Target, the bacterial ribonuclease VapC: MKYVLDTNACIRILKGDAPSMLRKIVCVSTDNVIIPAIVRFELYYGAYKRSRSAETLNKLNDFLETFEHADMDSRVGEIAGKLRADLERKGQPVGPYDLLIGATAISLGCILITHNKREFSRIDNLVVEDWEE

Starting binder, a nanobody (VHH): QVQLVESGGGLVQAGGSLRLSCAASGYNVKFASAGWYRQAPGKERELVAGINNNLGLTYYADSVKGRFTISRDNAKNTVYLQMNSLKPEDTAVYYCAAVVRGASDARYWGQGTQVTVSS

Computed backbone of the complex, before any changes:
């Protein structure tokens, strides 16, 4: 079973202060855990915005090297475009970065790990788990 | 073929110590996550300690924090559970488990070793 992490899940692992998250992540092989390019972008933005310290960036780089990553390709673009149009017709829009994260998980056939099940549950064909519950 | 063989269980008085060993074959413990689970009669199997070598992370259940230590010896391809200050409530069958990189998300189990803590 393969997993995609959203940005907040990555932050919780990096902080190390969520026991239920740690219990789950220590039990999986890291080659089954995927970080989308959009999540990578958000993590670097946070690091550069907050302090830009070499220690913070080195910790983030080590974290990102541990897991697999997924680029945004044309298939993710098509899935995301369809999802956005469908959700707008239903009056249930999802934030654009969250939409791209969900589309990546769908494209890869992965379970999305997120604490924001309320928003991501609006996306059809997306399987989500909350490892902070 | 992956195999996990636990040893080091037995009978010990409360306040005593035991070290459990999990000898692994068919994979390299350096590149895997490992866990120690326990199951008391009539209870569900629970994770008491875990180590993910790739992440440099460890986990301990609240009931064993400060008393149990998980570790590994890569040269011996072995995972250990050091159990100190044992209590009668620690009485259970202890199982070693591993998740191996590249082998899907399947968890491999040993056959278990009995730990009995007498008052």
């Amino acid at each position: 079973m393969k997993y995609v992490l959203d940005t907040n899940a990555c932050i919780r692992i990096l902080k190390g202060d969520a026991p239920s998250m740690l219990r789950k992540i220590v039990c999986v092989s890291t080659d089954n855990v995927i970080i989308p390019a959009i999540v990578r972008f958000e993590l670097y933005y946070g690091a550069y915005k907050r302090s830009r310290s070499a220690e913070t960036l080195n910790k983030l780089n080590d974290f990102l090297e541990t897991f697999e990553h997924a680029d945004m390709d044309s298939r993710v673009g098509e899935i995301a475009g369809k999802l956005r149009a469908d959700l707008e017709r239903k009056g249930q829009p999802v934030g654009p970065y969250d939409l791209l994260i969900g589309a990546t998980a769908i494209s890869l056939g992965c379970i999305l790990i997120t604490h924001n099940k309320r928003e991501f549950s609006r996306i059809d064909n997306l399987v989500v788990e909350d490892w902070e519950e | 073929q992956v195999q996990l063989v636990e040893s080091g269980g037995g009978l010990v008085q409360a306040g005593g110590s035991l070290r459990l060993s999990c000898a692994a074959s068919g994979y390299n413990v350096k590149f895997a996550s490992a866990g120690w689970y326990r199951q008391a009669p009539g209870k569900e199997r629970e994770l008491v300690a875990g180590i993910n070598n790739n992440l440099g992370l460890t986990y301990y259940a609240d009931s064993v924090k400060g008393r149990f230590t998980i570790s590994r010896d890569n040269a011996k391809n072995t995972v250990y559970l050091q159990m100190n200050s044992l209590k009668p409530e620690d009485t259970a069958v202890y199982y070693c488990a591993a998740v191996v990189r590249g082998a899907s998300d399947a968890r491999y189990w040993g056959q278990g070793t009995q730990v009995t803590v007498s008052s």

The site comprised helical target residues, including L22, R23, I25, V26, C27, F63 and T66, and loop residues M1, V28 through N32, and F67. Both chains were numbered sequentially, without an antibody numbering scheme. All structures and binding effects were computed, and none was measured. Each round was compared with the reference, the best design up to that point.

In round 1, the interface after R101T was predicted to be about as stable as before. In CDR3, R101 had hydrogen-bonded to target T30, packed on D31 and formed a salt bridge with E68, whereas the short, neutral threonine only grazed target S29 and D31. These exposed polar contacts apparently contributed little overall, and the starting design remained the reference.

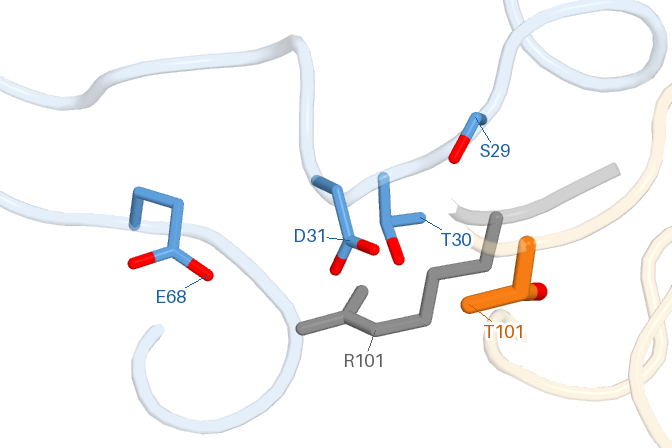
R101T beside target S29, T30, D31 and E68, with the old side chain gray, the new one orange and target residues blue. Each close-up shows one of several predicted models, with close polar atoms joined by dashes; the discussion ignores those that don't recur across predictions.

In round 2, S33A+L57E+S104I made the nanobody a poorer predicted binder. No reliable pose emerged, and the variant was dropped. Alanine removed the CDR1 hydroxyl that had bonded to the backbone of target V26, and glutamate put a charge where CDR2 had packed on target L22. Either could have been costly, although S104I, at a CDR3 position skimming target N32, could not be excluded.

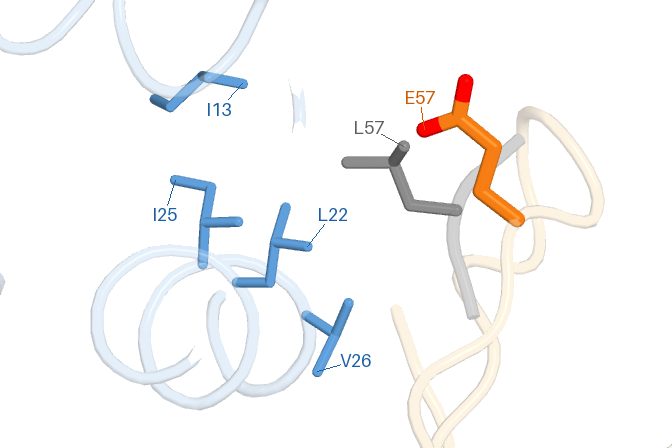
L57E laid onto the earlier design's pose, with target I13, L22, I25 and V26.

In round 3, introducing R101Y+G102S decreased the predicted affinity and left the binding mode uncertain. G102 had bonded through its backbone to target D31. Since the arginine had appeared dispensable, the cause may have been tyrosine's bulk or the loss of glycine's conformational freedom. Neither substitution was kept.

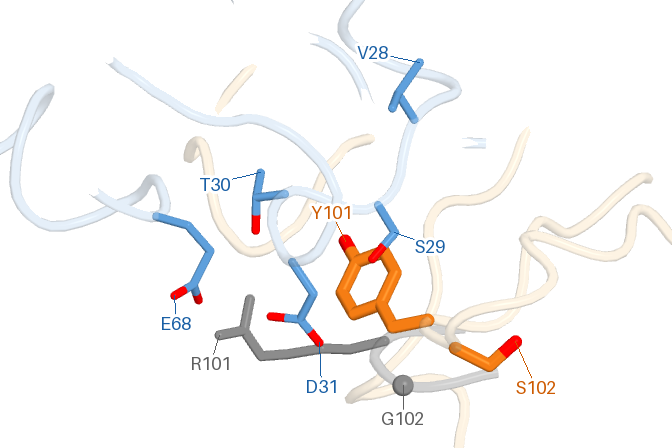
R101Y+G102S with target V28, S29, T30, D31 and E68.

In round 4, the G50L variant was computed to be a weaker binder and was discarded. G50, in CDR2, had lain just within reach of target V26. The variant could not be placed confidently, but leucine plausibly crowded a space that glycine had left open.

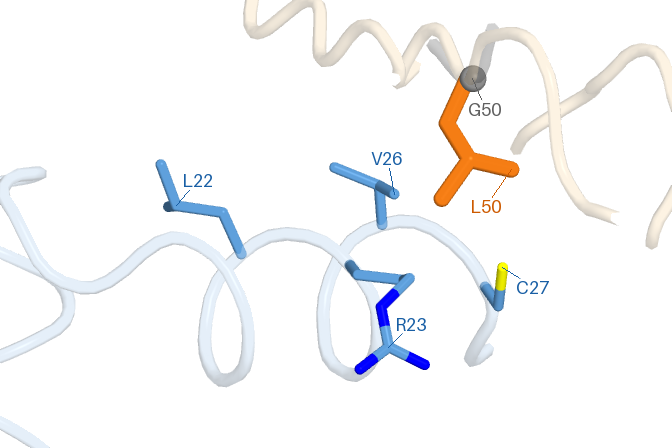
G50L laid onto the earlier design's pose, with target L22, R23, V26 and C27.

In round 5, S33L+D105N+R107V yielded a binder predicted to grip less firmly. It had no dependable pose and was set aside. In CDR3, D105 had only brushed target M1 and N32, and R107 target C27. Leucine replaced the hydrogen-bonding S33 with a larger nonpolar group, a plausible but unisolated cause.

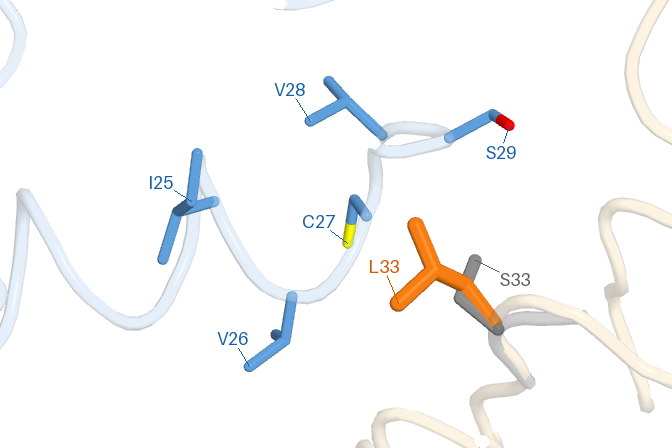
S33L laid onto the earlier design's pose, with target I25, V26, C27, V28 and S29.

In round 6, L57M left the modelled interaction essentially unchanged. Leucine had packed on target L22, and the longer, flexible methionine met target I13 instead. One hydrophobic contact seemingly replaced another of similar value, and the reference kept its leucine.

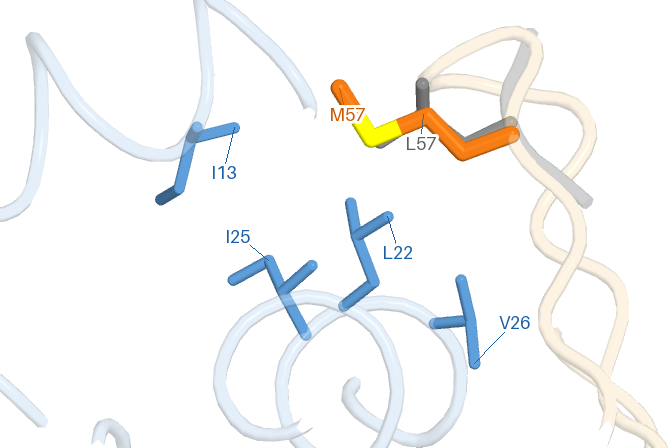
L57M with target I13, L22, I25 and V26.

In round 7, the interface after Y59D+V99I was predicted to be less stable, and the pair was not adopted. In CDR2, Y59 had packed on target R23, while V99 in CDR3 had lain against target V28 and S29. Aspartate could in principle pair with arginine, but it lacked the ring's reach and surface. Without a trustworthy pose, this round alone could not assign the loss.

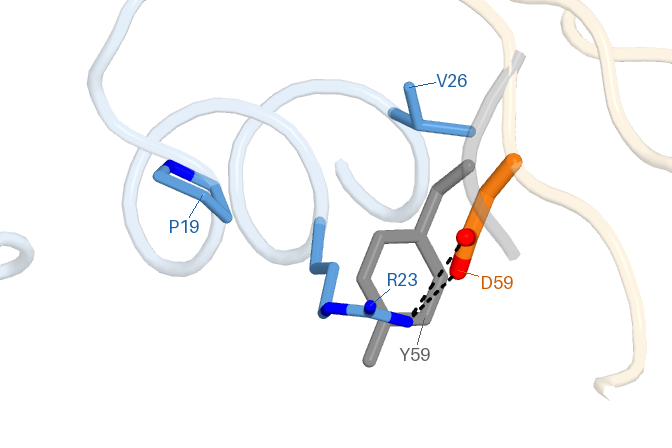
Y59D with target P19, R23 and V26.

In round 8, R107H gave an equivalent predicted binder, so the reference stood. Arginine and histidine both made only glancing contact with target C27, consistent with a peripheral position where length and positive charge mattered little.

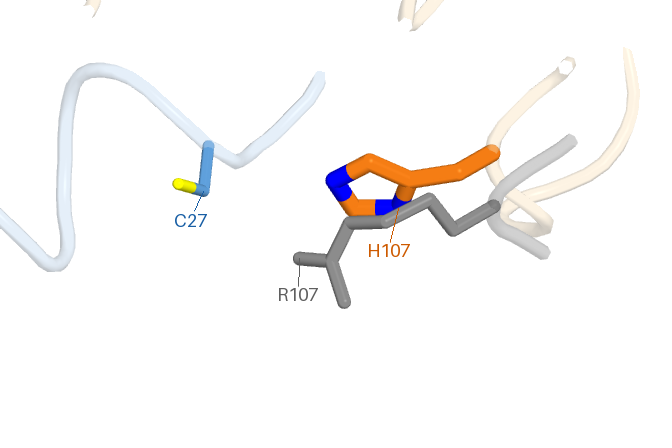
R107H with target C27.

In round 9, introducing V99L left the predicted affinity about the same. Leucine retained packing on target V28 but exchanged S29 for C27, and binder Y59 gained contact with target P19. The larger side chain appeared to shift the packing without improving it, and was not retained.

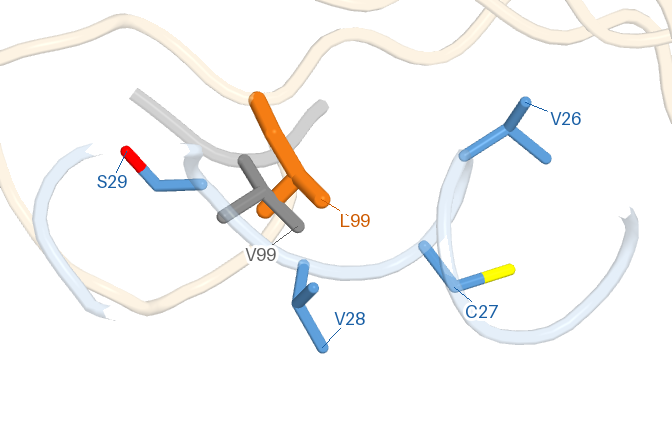
V99L with target V26, C27, V28 and S29.

In round 10, the S33L+R101K+R107E variant was a weaker predicted binder, lacked a credible pose and was dropped. Lysine conserved the positive charge near target D31 and E68, whereas glutamate reversed the charge beside target C27. S33L had now appeared in two unfavorable combinations, suggesting a poor fit against target V26, although position 107 had changed in both as well.

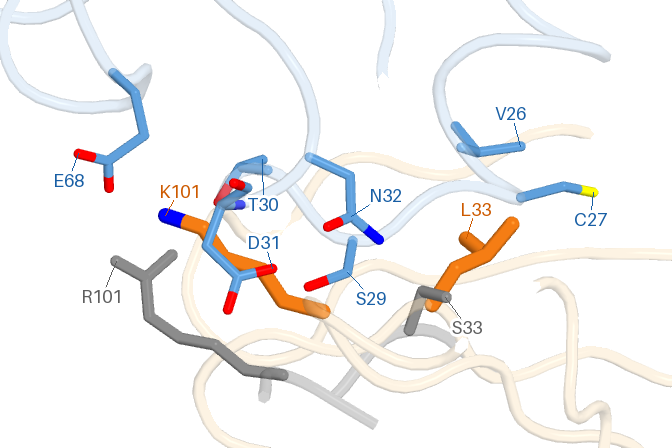
R101K and S33L laid onto the earlier design's pose, with target V26, C27, S29, T30, D31, N32 and E68.

In round 11, V99I yielded a binder predicted to grip more firmly, which became the reference. Isoleucine kept valine's packing on target V28 and S29 and added C27, while binder D105 gained a hydrogen bond to the backbone of target M1. Unlike leucine, isoleucine shares valine's branching at the beta carbon, which may have preserved the fit while extending it. This result also implicated Y59D in the loss in round 7.

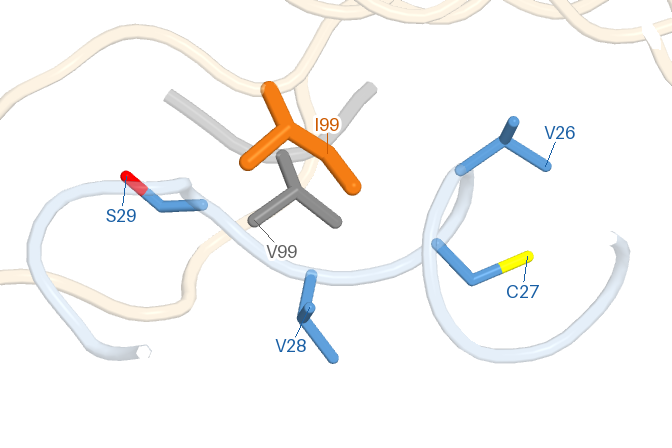
V99I with target V26, C27, V28 and S29.

In round 12, N52Y+Y59E greatly weakened the modelled interaction, and no convincing pose remained. In the reference, CDR2 residue N52 had bonded to the backbone of target I25, and Y59 had packed on target L22 and R23. A bulky ring probably could not reproduce the amide's short bond, and an acid at 59 again accompanied a decline. Their shares were unresolved, and both were discarded.

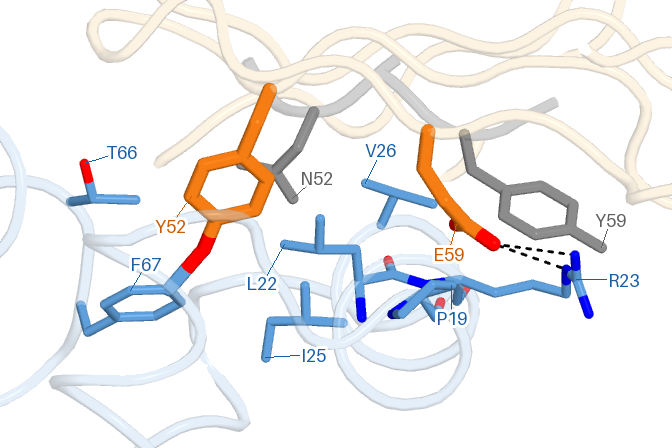
Y59E and N52Y with target P19, L22, R23, I25, V26, T66 and F67.

In round 13, the interface after S33T+V100L+D105N was predicted to be more stable, and all three were carried forward. S33 had by then only grazed target V26 and V28, whereas threonine, combining a methyl with a hydroxyl, packed on V26 and bonded to the V28 backbone. In CDR3, V100 had skimmed target S29, and L100 bonded to it through its own backbone.

N105 kept aspartate's bonds to target N32 and the M1 backbone, added one to the S29 backbone and packed on V28. Its amide can donate hydrogen bonds, which an ionized aspartate cannot. Elsewhere, binder Y59 gained packing on target V26, while binder L55 lost target F63. The gain could not be assigned to any single substitution.

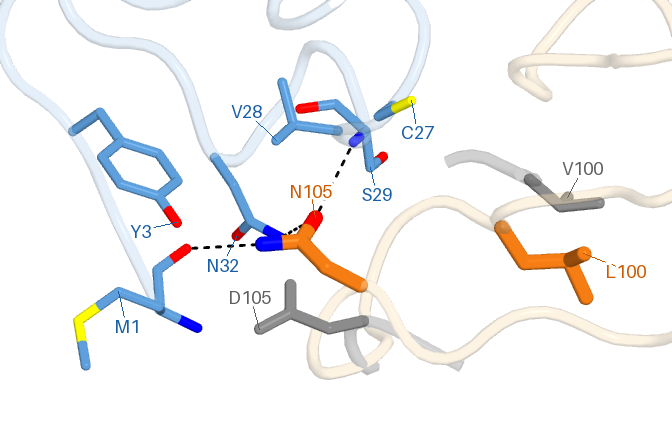
D105N and V100L with target M1, Y3, C27, V28, S29 and N32.

In round 14, F31L+N54G made the nanobody a better predicted binder and gave the new reference. Neither position, in CDR1 and CDR2 respectively, touched the target consistently before or after. Hydrogen bonds from binder N52 to target I25 and from binder R101 to target T30 were actually lost. The contacts did not explain the gain, though altered loop conformation was a possibility.

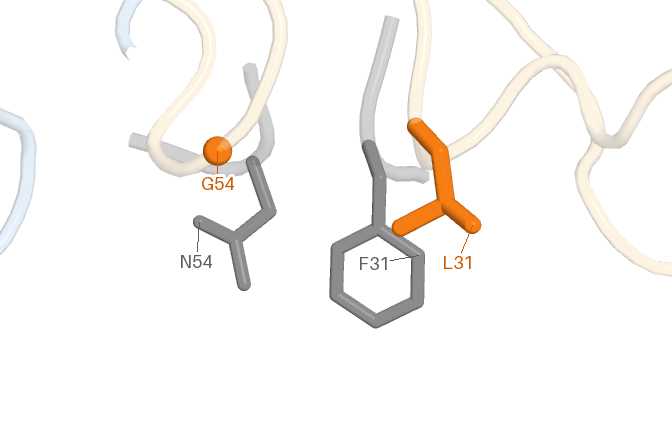
N54G and F31L, with no target residue close enough to be drawn.

In round 15, introducing N53I greatly increased the predicted affinity, and it was retained. In CDR2, N53 had packed on and hydrogen-bonded to target T30, yet isoleucine made no persistent target contact. Binder A32 now packed on target S29, T33 exchanged its bond to target V28 for packing, and N52 regained the backbone of target I25. Binder L55 and Y59 lost contact with target D62 and P19, respectively. The benefit was therefore probably indirect, perhaps through a better seating of CDR1 and CDR2.

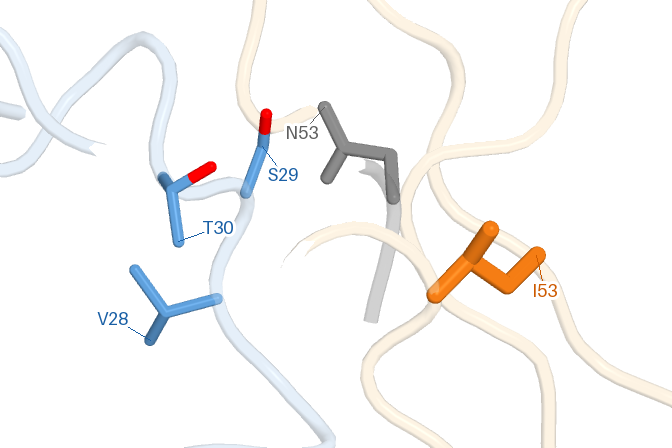
N53I with target V28, S29 and T30.

The best design carried F31L+S33T+N53I+N54G+V99I+V100L+D105N. It was predicted to bind far better than the starting design, with a confidently modelled interface.

Final binder: QVQLVESGGGLVQAGGSLRLSCAASGYNVKLATAGWYRQAPGKERELVAGINIGLGLTYYADSVKGRFTISRDNAKNTVYLQMNSLKPEDTAVYYCAAILRGASNARYWGQGTQVTVSS

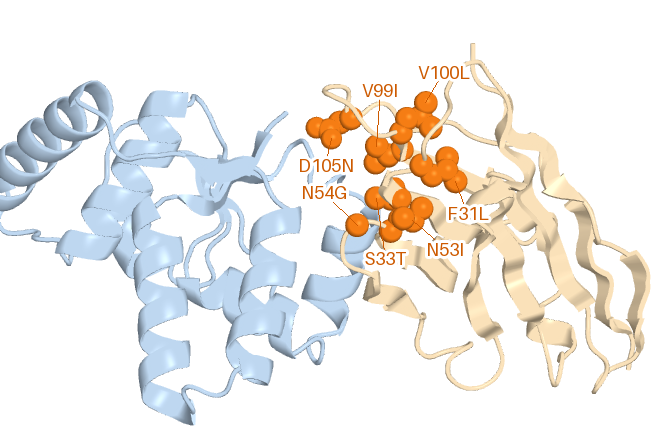
The final complex, with the target pale blue, the binder pale orange and side chains differing from the start as orange spheres.

Overall, the predictions favored hydrophobic coverage of the target's helical surface. Binder L55 lay against target I25, T30, F63, T66 and F67, L57 (where methionine also served) against L22, and the Y59 ring against L22, R23 and V26. Beta-branched side chains suited the adjacent stretch, with binder T33 on target V26 and V28, and I99 on C27.

Compact amides at binder positions 52 and 105 supplied hydrogen bonds, the former to the backbone of target I25 and V28 and the latter to M1 and N32. The backbone of binder G102 and A103 engaged target D31 and N32, whereas the R101 salt bridge appeared optional. Isoleucine at 53 was strongly favored despite lacking steady contact. The predictions argued against leucine at 50 and acids at 59 and, on evidence from combinations alone, against bulk at 33 or 52, an acid at 57 and replacing G102.